Side-chain changes in a minibinder against a nucleoside 2-deoxyribosyltransferase

A protein surface that mixes exposed hydrocarbon with charged groups poses a problem for a binder, which must cover the first without stripping the second of water and leaving them unpaired. The site studied here, on a nucleoside 2-deoxyribosyltransferase from a marine sediment metagenome, presented such a mixture across helices, loops and strands. All structures and outcomes were computed, and no affinity was measured.

Target sequence: MKVYLSHAMRGKPNFALNTPKHNENCEVAMRIAEQLRKLFPKLYIYVPAESEPFIGAAYKKGYLNIEQILELDCIIVDQCDVVIVYVPNGDELQGGRLVEYNHAIRTNKPVCIFHKVEEAVDYIEAQYRRELI

Starting sequence of the 84-residue binder: QDSLEGFLIFLESLAILSKKNGSSKKIKKFFKEIYQEFEKILEKLIESSSSDDDDDDYSSFKKSKAKKTSKEFKEIYEIFMSSQ

This is the structural model for those sequences.
């Protein structure tokens, strides 16, 4: 099973690269992925934060614009079986996460919004049972 | 180790993006740079896996998987570059 972890990266549309908020968002995403990889050792998880060094460099060099980066993320979503969207308490589903969420809905891909890792765990387990049926 | 399959998915997705954007020169340059970085990572994994310990089934498995992944990367790269 391949899981796409949709998470905040740069914040709202007026973000700046390499800010403390950008770094914090990436660290939180990597911690969530570490927890899920421990619980599901055979699970593939795509984490945008792990690709950020390459994507950020591409943006700075002008190889990709913001629209193309979002398009690439949606193409990667198509390669995955399940989408999980991290929206912690007090956050809003907006920006790139909203784009990825809407893409999953439009393409009829299993998608879950979660506020705590335990909710994502329950959803992943449910998807494994669904494969048996 | 599992990140190797992630690199394949990333390269395939970038190739698809390139086709959708009219085979842009900028996306082609990015693809080439990413492939070169992934190839360096794979070479290090293959060298590291072939060190010393012949009884380690996990090390032998990692070496075999890294070599298979390197072949798949090369095939994707060649197909993409020939289609431009």
């Amino acid at each position: 099973m391949k899981v796409y972890l949709s998470h905040a990266m740069r914040g709202k549309p007026n973000f700046a690269l390499n800010t403390p908020k950008h770094n914090e968002n990436c660290e939180v995403a990597m911690r969530i992925a570490e927890q899920l990889r421990k619980l599901f050792p055979k699970l593939y998880i795509y984490v945008p934060a792990e690709s950020e060094p390459f994507i950020g460099a591409a943006y700075k060099k002008g190889y990709l614009n913001i629209e193309q980066i979002l398009e690439l993320d949606c193409i990667i979503v198509d390669q995955c079986d399940v989408v999980i969207v991290y929206v912690p308490n007090g956050d809003e589903l907006q920006g790139g996460r909203l784009v990825e969420y809407n893409h999953a809905i439009r393409t009829n891909k299993p998608v879950c919004i979660f506020h705590k890792v335990e909710e994502a765990v329950d959803y992943i387990e449910a998807q494994y049972r669904r494969e048996l049926i | 180790q599992d990140s190797l399959e992630g690199f394949l998915i990333f390269l395939e997705s970038l190739a698809i993006l390139s086709k959708k954007n009219g085979s842009s020169k900028k996306i082609k340059k990015f693809f080439k740079e990413i492939y070169q970085e992934f190839e360096k990572i794979l070479e290090k994994l293959i060298e590291s896996s072939s060190s010393d310990d012949d009884d380690d089934d996990y090390s032998s498995f990692k070496k075999s998987k890294a070599k298979k992944t390197s072949k798949e990367f090369k095939e994707i790269y060649e197909i993409f570059m020939s289609s431009q």

In the starting model, binder helix 1 lay across target L72, I75 and I76 and reached the strand residues K2 and Y44, while helix 2 covered target F54, A58, Y63 and L64. Each design was made from, and compared with, the best sequence up to that point, called the parent. All mutations were in the binder.

The first design combined E12S and L17V in helix 1. E12 had only grazed target Q79, whereas L17 had rested against target E71, L72 and I75. Predicted affinity decreased, and the starting sequence remained the parent. The complex could not be modelled reliably. Valine is shorter than leucine and less suited to a helix, which may have loosened the packing, but the two mutations were not tested separately.

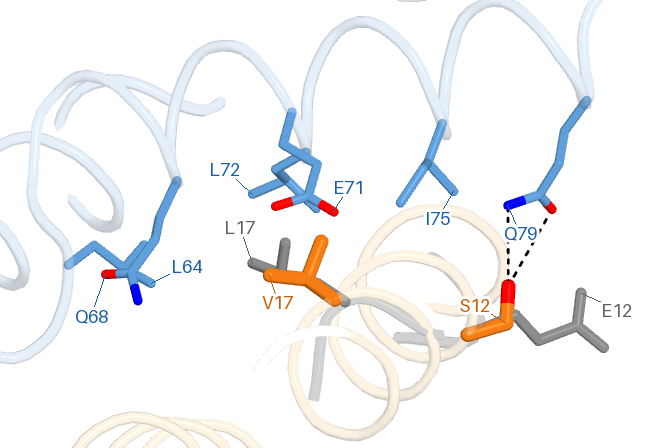
Binder mutations L17V and E12S, with old side chains in gray and new ones in orange, near target L64, Q68, E71, L72, I75 and Q79 in blue. Dashes in these pictures mark polar contacts in a single prediction; the text counts only contacts that most of the models share.

L14R and N21H altered a leucine that sat on target L72 and an asparagine that was hydrogen-bonded to target Q68, both in helix 1. The pair was predicted to bind far worse and was dropped. No dependable binding geometry emerged. Placing a charged arginine against a target leucine was a plausible cause, although histidine may also have disturbed the hydrogen bond.

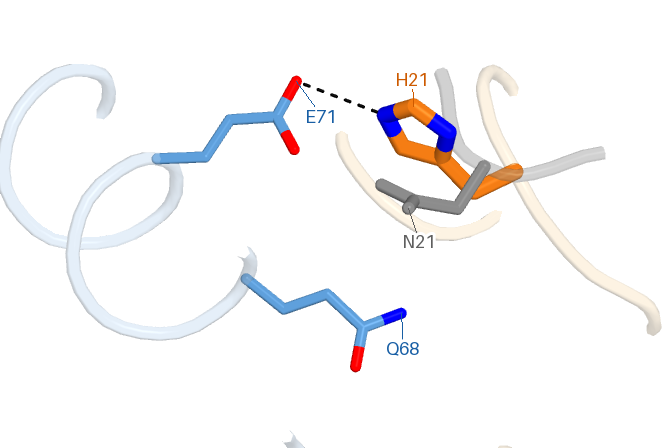
The N21H mutation beside target Q68 and E71.

K20W replaced a helix 1 lysine that lightly brushed target E71 and I75. A large predicted loss followed, and lysine was retained. The binder's placement became uncertain, and the slight original contacts did not explain so large an effect. Possibly the rigid indole fitted poorly where a flexible positive side chain had lain near a target glutamate.

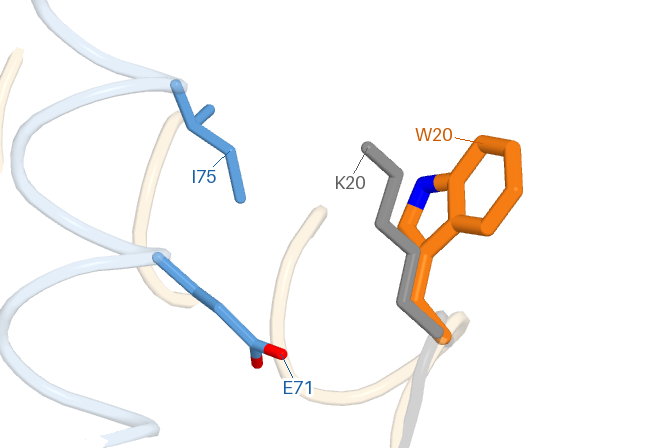
The K20W mutation with target E71 and I75.

F10S changed the helix 1 phenylalanine that nestled against target S51, I55 and L72. This design greatly underperformed the parent in silico and was set aside. Its contacts could not be assigned with confidence. A small polar serine probably left this largely nonpolar patch without a partner.

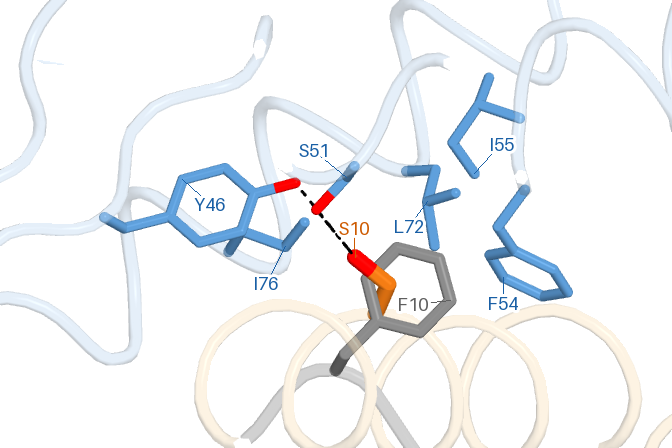
The F10S mutation among target Y46, S51, F54, I55, L72 and I76.

E12K reversed the charge of the helix 1 glutamate that just reached target Q79. Predicted affinity increased, and this design became the parent. K12 now leaned on Q79, which also formed hydrogen bonds with binder S13 and the backbone of binder I9. Target Q68 lost its hydrogen bond to binder N21 but gained contact with binder I27. The lysine appeared to seat helix 1 better around Q79, without forming a salt bridge to the target.

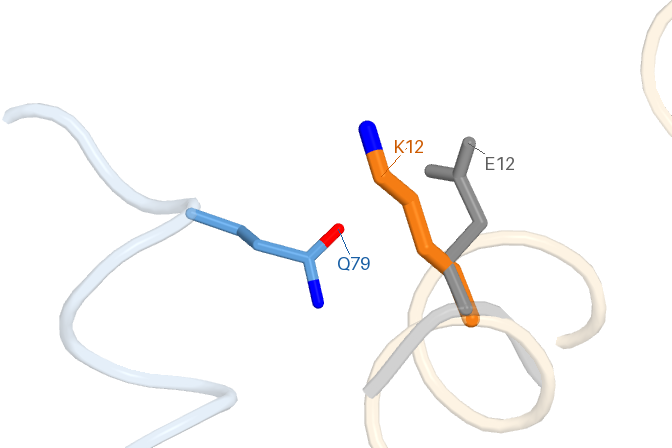
The E12K mutation next to target Q79.

K65E reversed a charge in helix 3, at a position with no persistent target contact. Predicted affinity was essentially unchanged, so the parent was kept. The glutamate also stayed clear of the target, which probably explained why its charge mattered little.

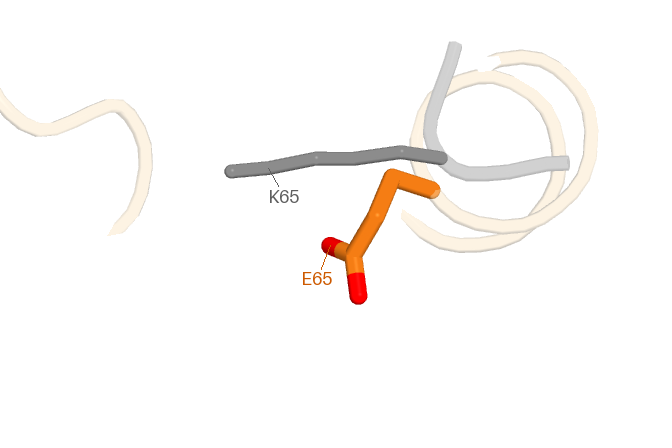
The K65E mutation, with no target residue near enough to be drawn.

The next design paired S3N with K20R in helix 1. S3 had no lasting contact with the target, and K20 skimmed target E71 and I75. The design was predicted to bind about as well as the parent and was not carried forward. N3 remained unengaged, while R20 settled against I75. Together with the tryptophan result, this suggested that position 20 suited a flexible, positively charged side chain.

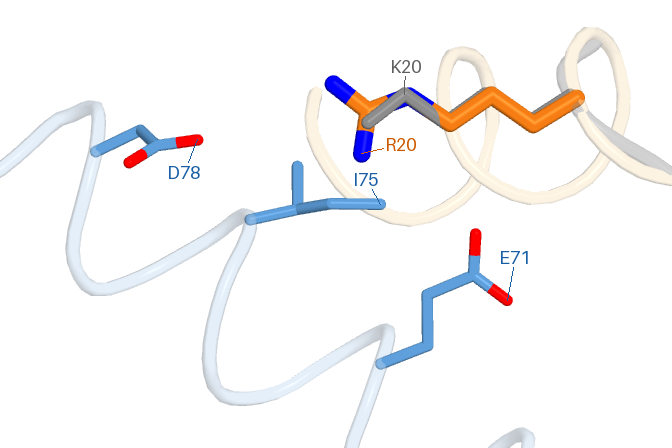
The K20R mutation near target E71, I75 and D78.

F30W enlarged the helix 2 aromatic residue that, in this parent, lay against target A58, Y63 and L64. The modelled interaction became much weaker, and the mutation was discarded. W30 kept those neighbours and also reached target F54, while binder K29 lost contact with target Y63. The larger ring may have shifted helix 2 unfavorably, although the contacts alone did not account for the size of the loss.

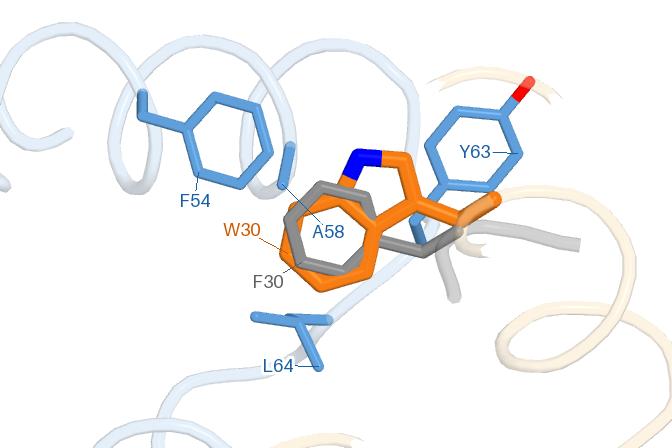
The F30W mutation with target F54, A58, Y63 and L64.

F30P put proline in place of the same ring on target A58, Y63 and L64. Predicted affinity decreased sharply, so F30 stayed. No trustworthy model of the complex was obtained. Proline lacks both the broad aromatic face and the backbone NH used in helical hydrogen bonding, so it probably removed packing and distorted helix 2 at once.

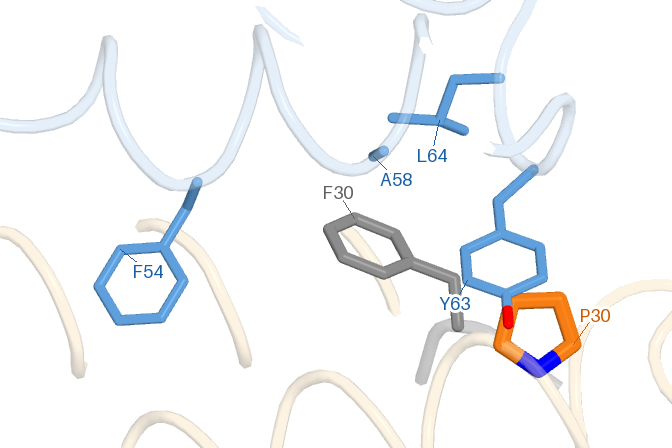
The F30P mutation with target F54, A58, Y63 and L64.

S13G removed a helix 1 side chain that touched target I75 and I76, at a residue hydrogen-bonded to target Q79. The result was a predicted gain, and the new parent carried both E12K and S13G. G13 made only glancing contact with target L72, I75 and Q79. Elsewhere, binder F7 met target F54 and binder I9 met target Y46, while packing was lost between I9 and Q79 and between binder L17 and target L72. Glycine usually costs helix stability, but here it may have made room for the helix to settle differently and engage the target's aromatic residues.

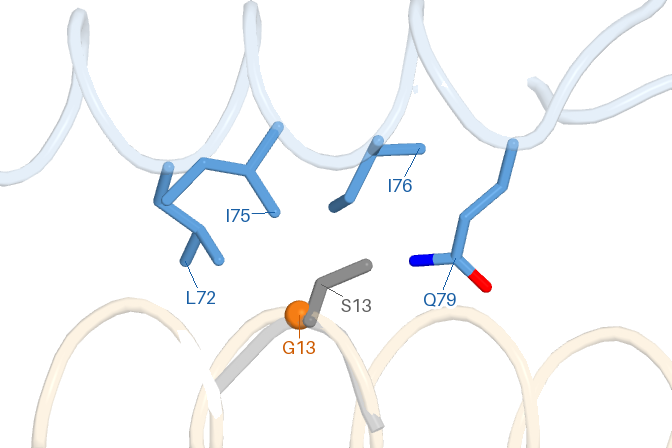
The S13G mutation facing target L72, I75, I76 and Q79.

E5N and F7I were introduced together near the start of helix 1. E5 had formed a salt bridge with target K2 and lain against target Y44, and F7 had touched target F54. The design underperformed in silico and was not kept. N5 still met Y44 but made no salt bridge, and I7 had no stable partner on the target. Binder F38 picked up contact with F54, while binder N21 lost a hydrogen bond that it made to target E71 in the parent. Loss of the charge pair, the aromatic contact or both could have been responsible.

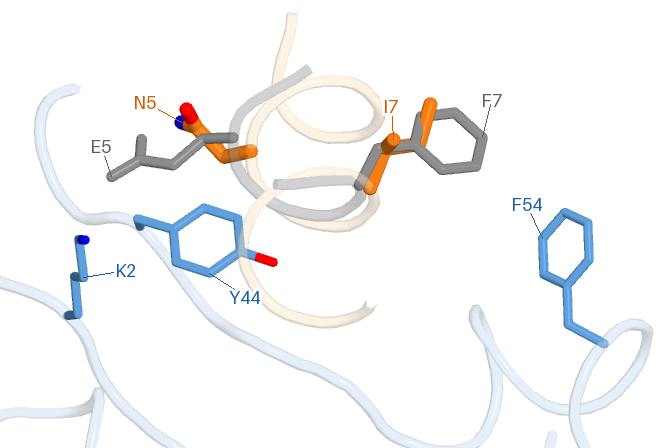
The E5N and F7I mutations near target K2, Y44 and F54.

E5W alone replaced the glutamate that paired with target K2 and rested on target Y44. It was predicted to bind worse, leaving the parent in place. W5 spread over target K2, Y44, I45 and Y46, and binder D2 formed a salt bridge with target R37. However, the salt bridge to K2 disappeared, and binder I9 lost its packing against K2 and Y44 and its backbone hydrogen bond to target Q79. The wider coverage apparently did not repay those losses.

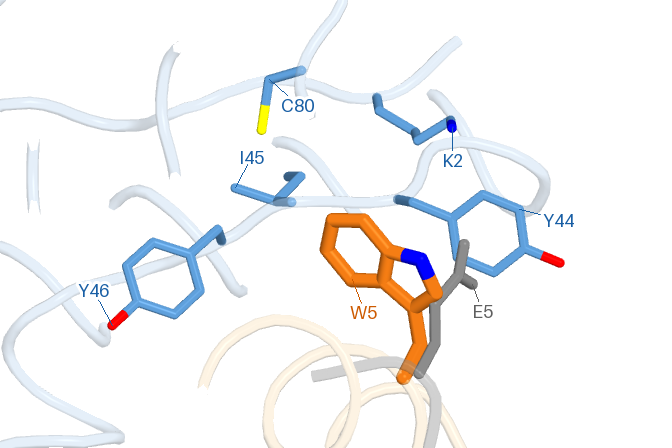
The E5W mutation beside target K2, Y44, I45, Y46 and C80.

I16T altered a helix 1 isoleucine that leaned on target I75. The modelled interaction got weaker, and isoleucine was retained. T16 still touched I75, but binder I9, K12 and I27 lost packing with target K2, Q79 and Q68, respectively. New contacts included a salt bridge from binder E33 to target K61. Threonine, being smaller and more polar, was probably a poorer match for the hydrocarbon of I75.

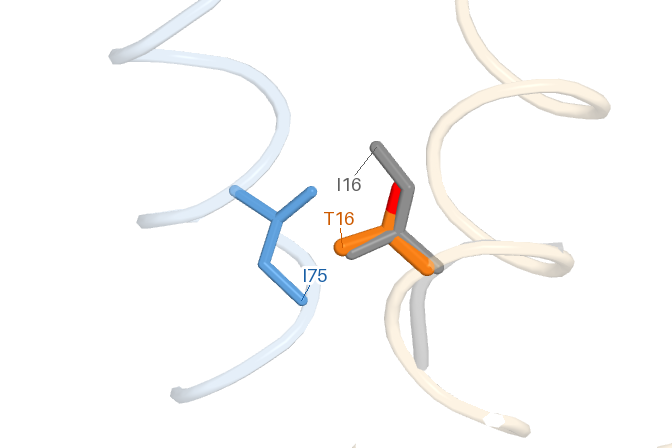
The I16T mutation against target I75.

S3N was then made on its own, at the helix 1 serine that had no regular target partner. Predicted affinity stayed about level, and the parent was unchanged. N3 likewise found no partner, although binder E33 gained the salt bridge to target K61. As in its pairing with K20R, this exchange of small polar residues seemed to matter little.

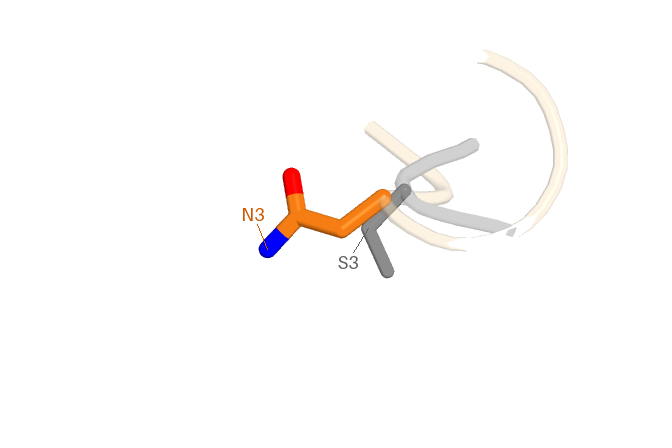
The S3N mutation, with no target residue close enough to show.

F10L and F61Y changed two phenylalanines. In this parent, F10 in helix 1 contacted target S51, F54, I55 and L72, whereas F61 in helix 3 had no sustained target contact. The design outperformed the parent in silico and replaced it. L10 lightly touched target F54, I55, L72 and I76, and Y61 stayed off the interface. Binder F30 gained contact with I55 and binder E33 paired with target K61, while binder I9 parted from target K2 and binder I27 from target L64 and Q68. Unlike serine, leucine preserved nonpolar character at position 10, and its smaller size may have let helix 2 adjust. An effect of Y61 on the binder's own fold was also possible, so neither mutation could be credited alone.

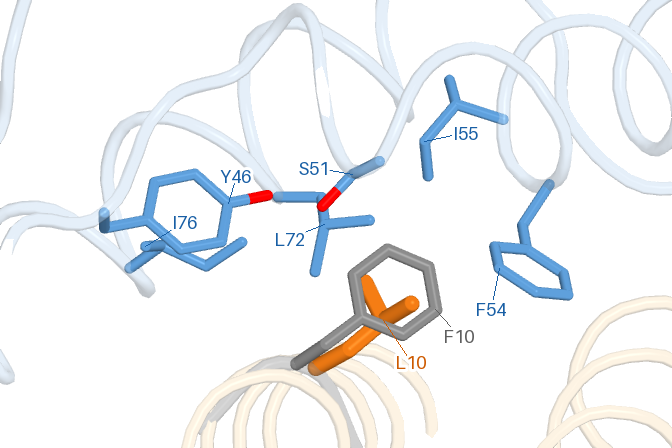
The F10L mutation among target Y46, S51, F54, I55, L72 and I76.

E5W was made again in the new parent, where the helix 1 glutamate still formed its salt bridge with target K2 and lay against target Y44. The predicted loss was large this time, and glutamate was kept. As before, W5 covered target K2, Y44, I45 and Y46, and binder D2 paired with target R37. The salt bridge to K2 vanished, binder G6 lost its backbone hydrogen bond to Y44, and binder I9 lost both its packing against Y44 and its backbone hydrogen bond to target Q79. In both backgrounds, the bulky indole seemed to sacrifice a useful charge pair and unsettle the neighbouring contacts of helix 1.

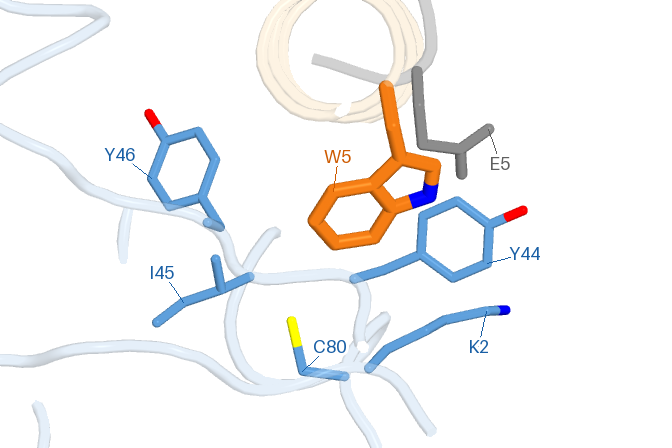
The E5W mutation near target K2, Y44, I45, Y46 and C80.

The best design overall thus carried F10L, E12K, S13G and F61Y. It was predicted to bind far better than the starting sequence, and its interface was modelled with confidence.

Final sequence: QDSLEGFLILLKGLAILSKKNGSSKKIKKFFKEIYQEFEKILEKLIESSSSDDDDDDYSSYKKSKAKKTSKEFKEIYEIFMSSQ

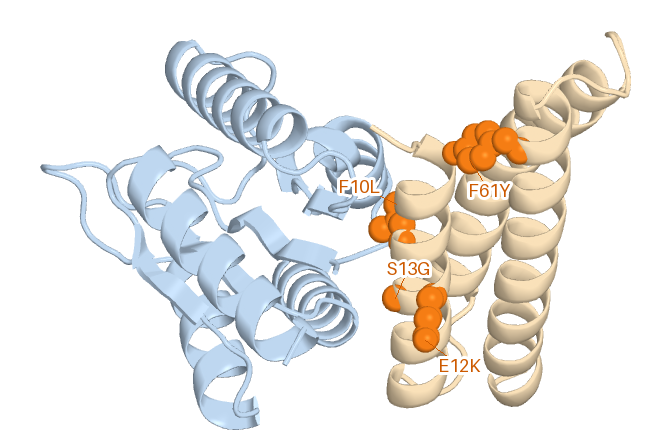
The whole final complex, with the target in pale blue, the binder in pale orange and the side chains that differ from the start as orange spheres.

Taken together, the predictions favored a binder with a closely fitted nonpolar face bordered by polar partners. On helix 1, I9 covered target Y44, Y46 and I76, while binder L14, I16 and L17 covered target L72 and I75. Position 10 appeared to need a hydrophobic side chain, position 13 did better with glycine than serine, and position 12 did better with lysine than glutamate beside target Q79. Glutamate was favored at position 5, opposite target K2, and either lysine or arginine suited position 20. Binder F7 met target F54, and on helix 2, F30 spanned target F54, I55, A58, Y63 and L64. Binder E33 engaged target K61 and Y63, although, like I9, it was never mutated. The predictions argued against tryptophan at positions 5, 20 and 30, proline at 30, and small polar residues at 10 and 16. A side chain that touched more of this target was not necessarily predicted to bind it better.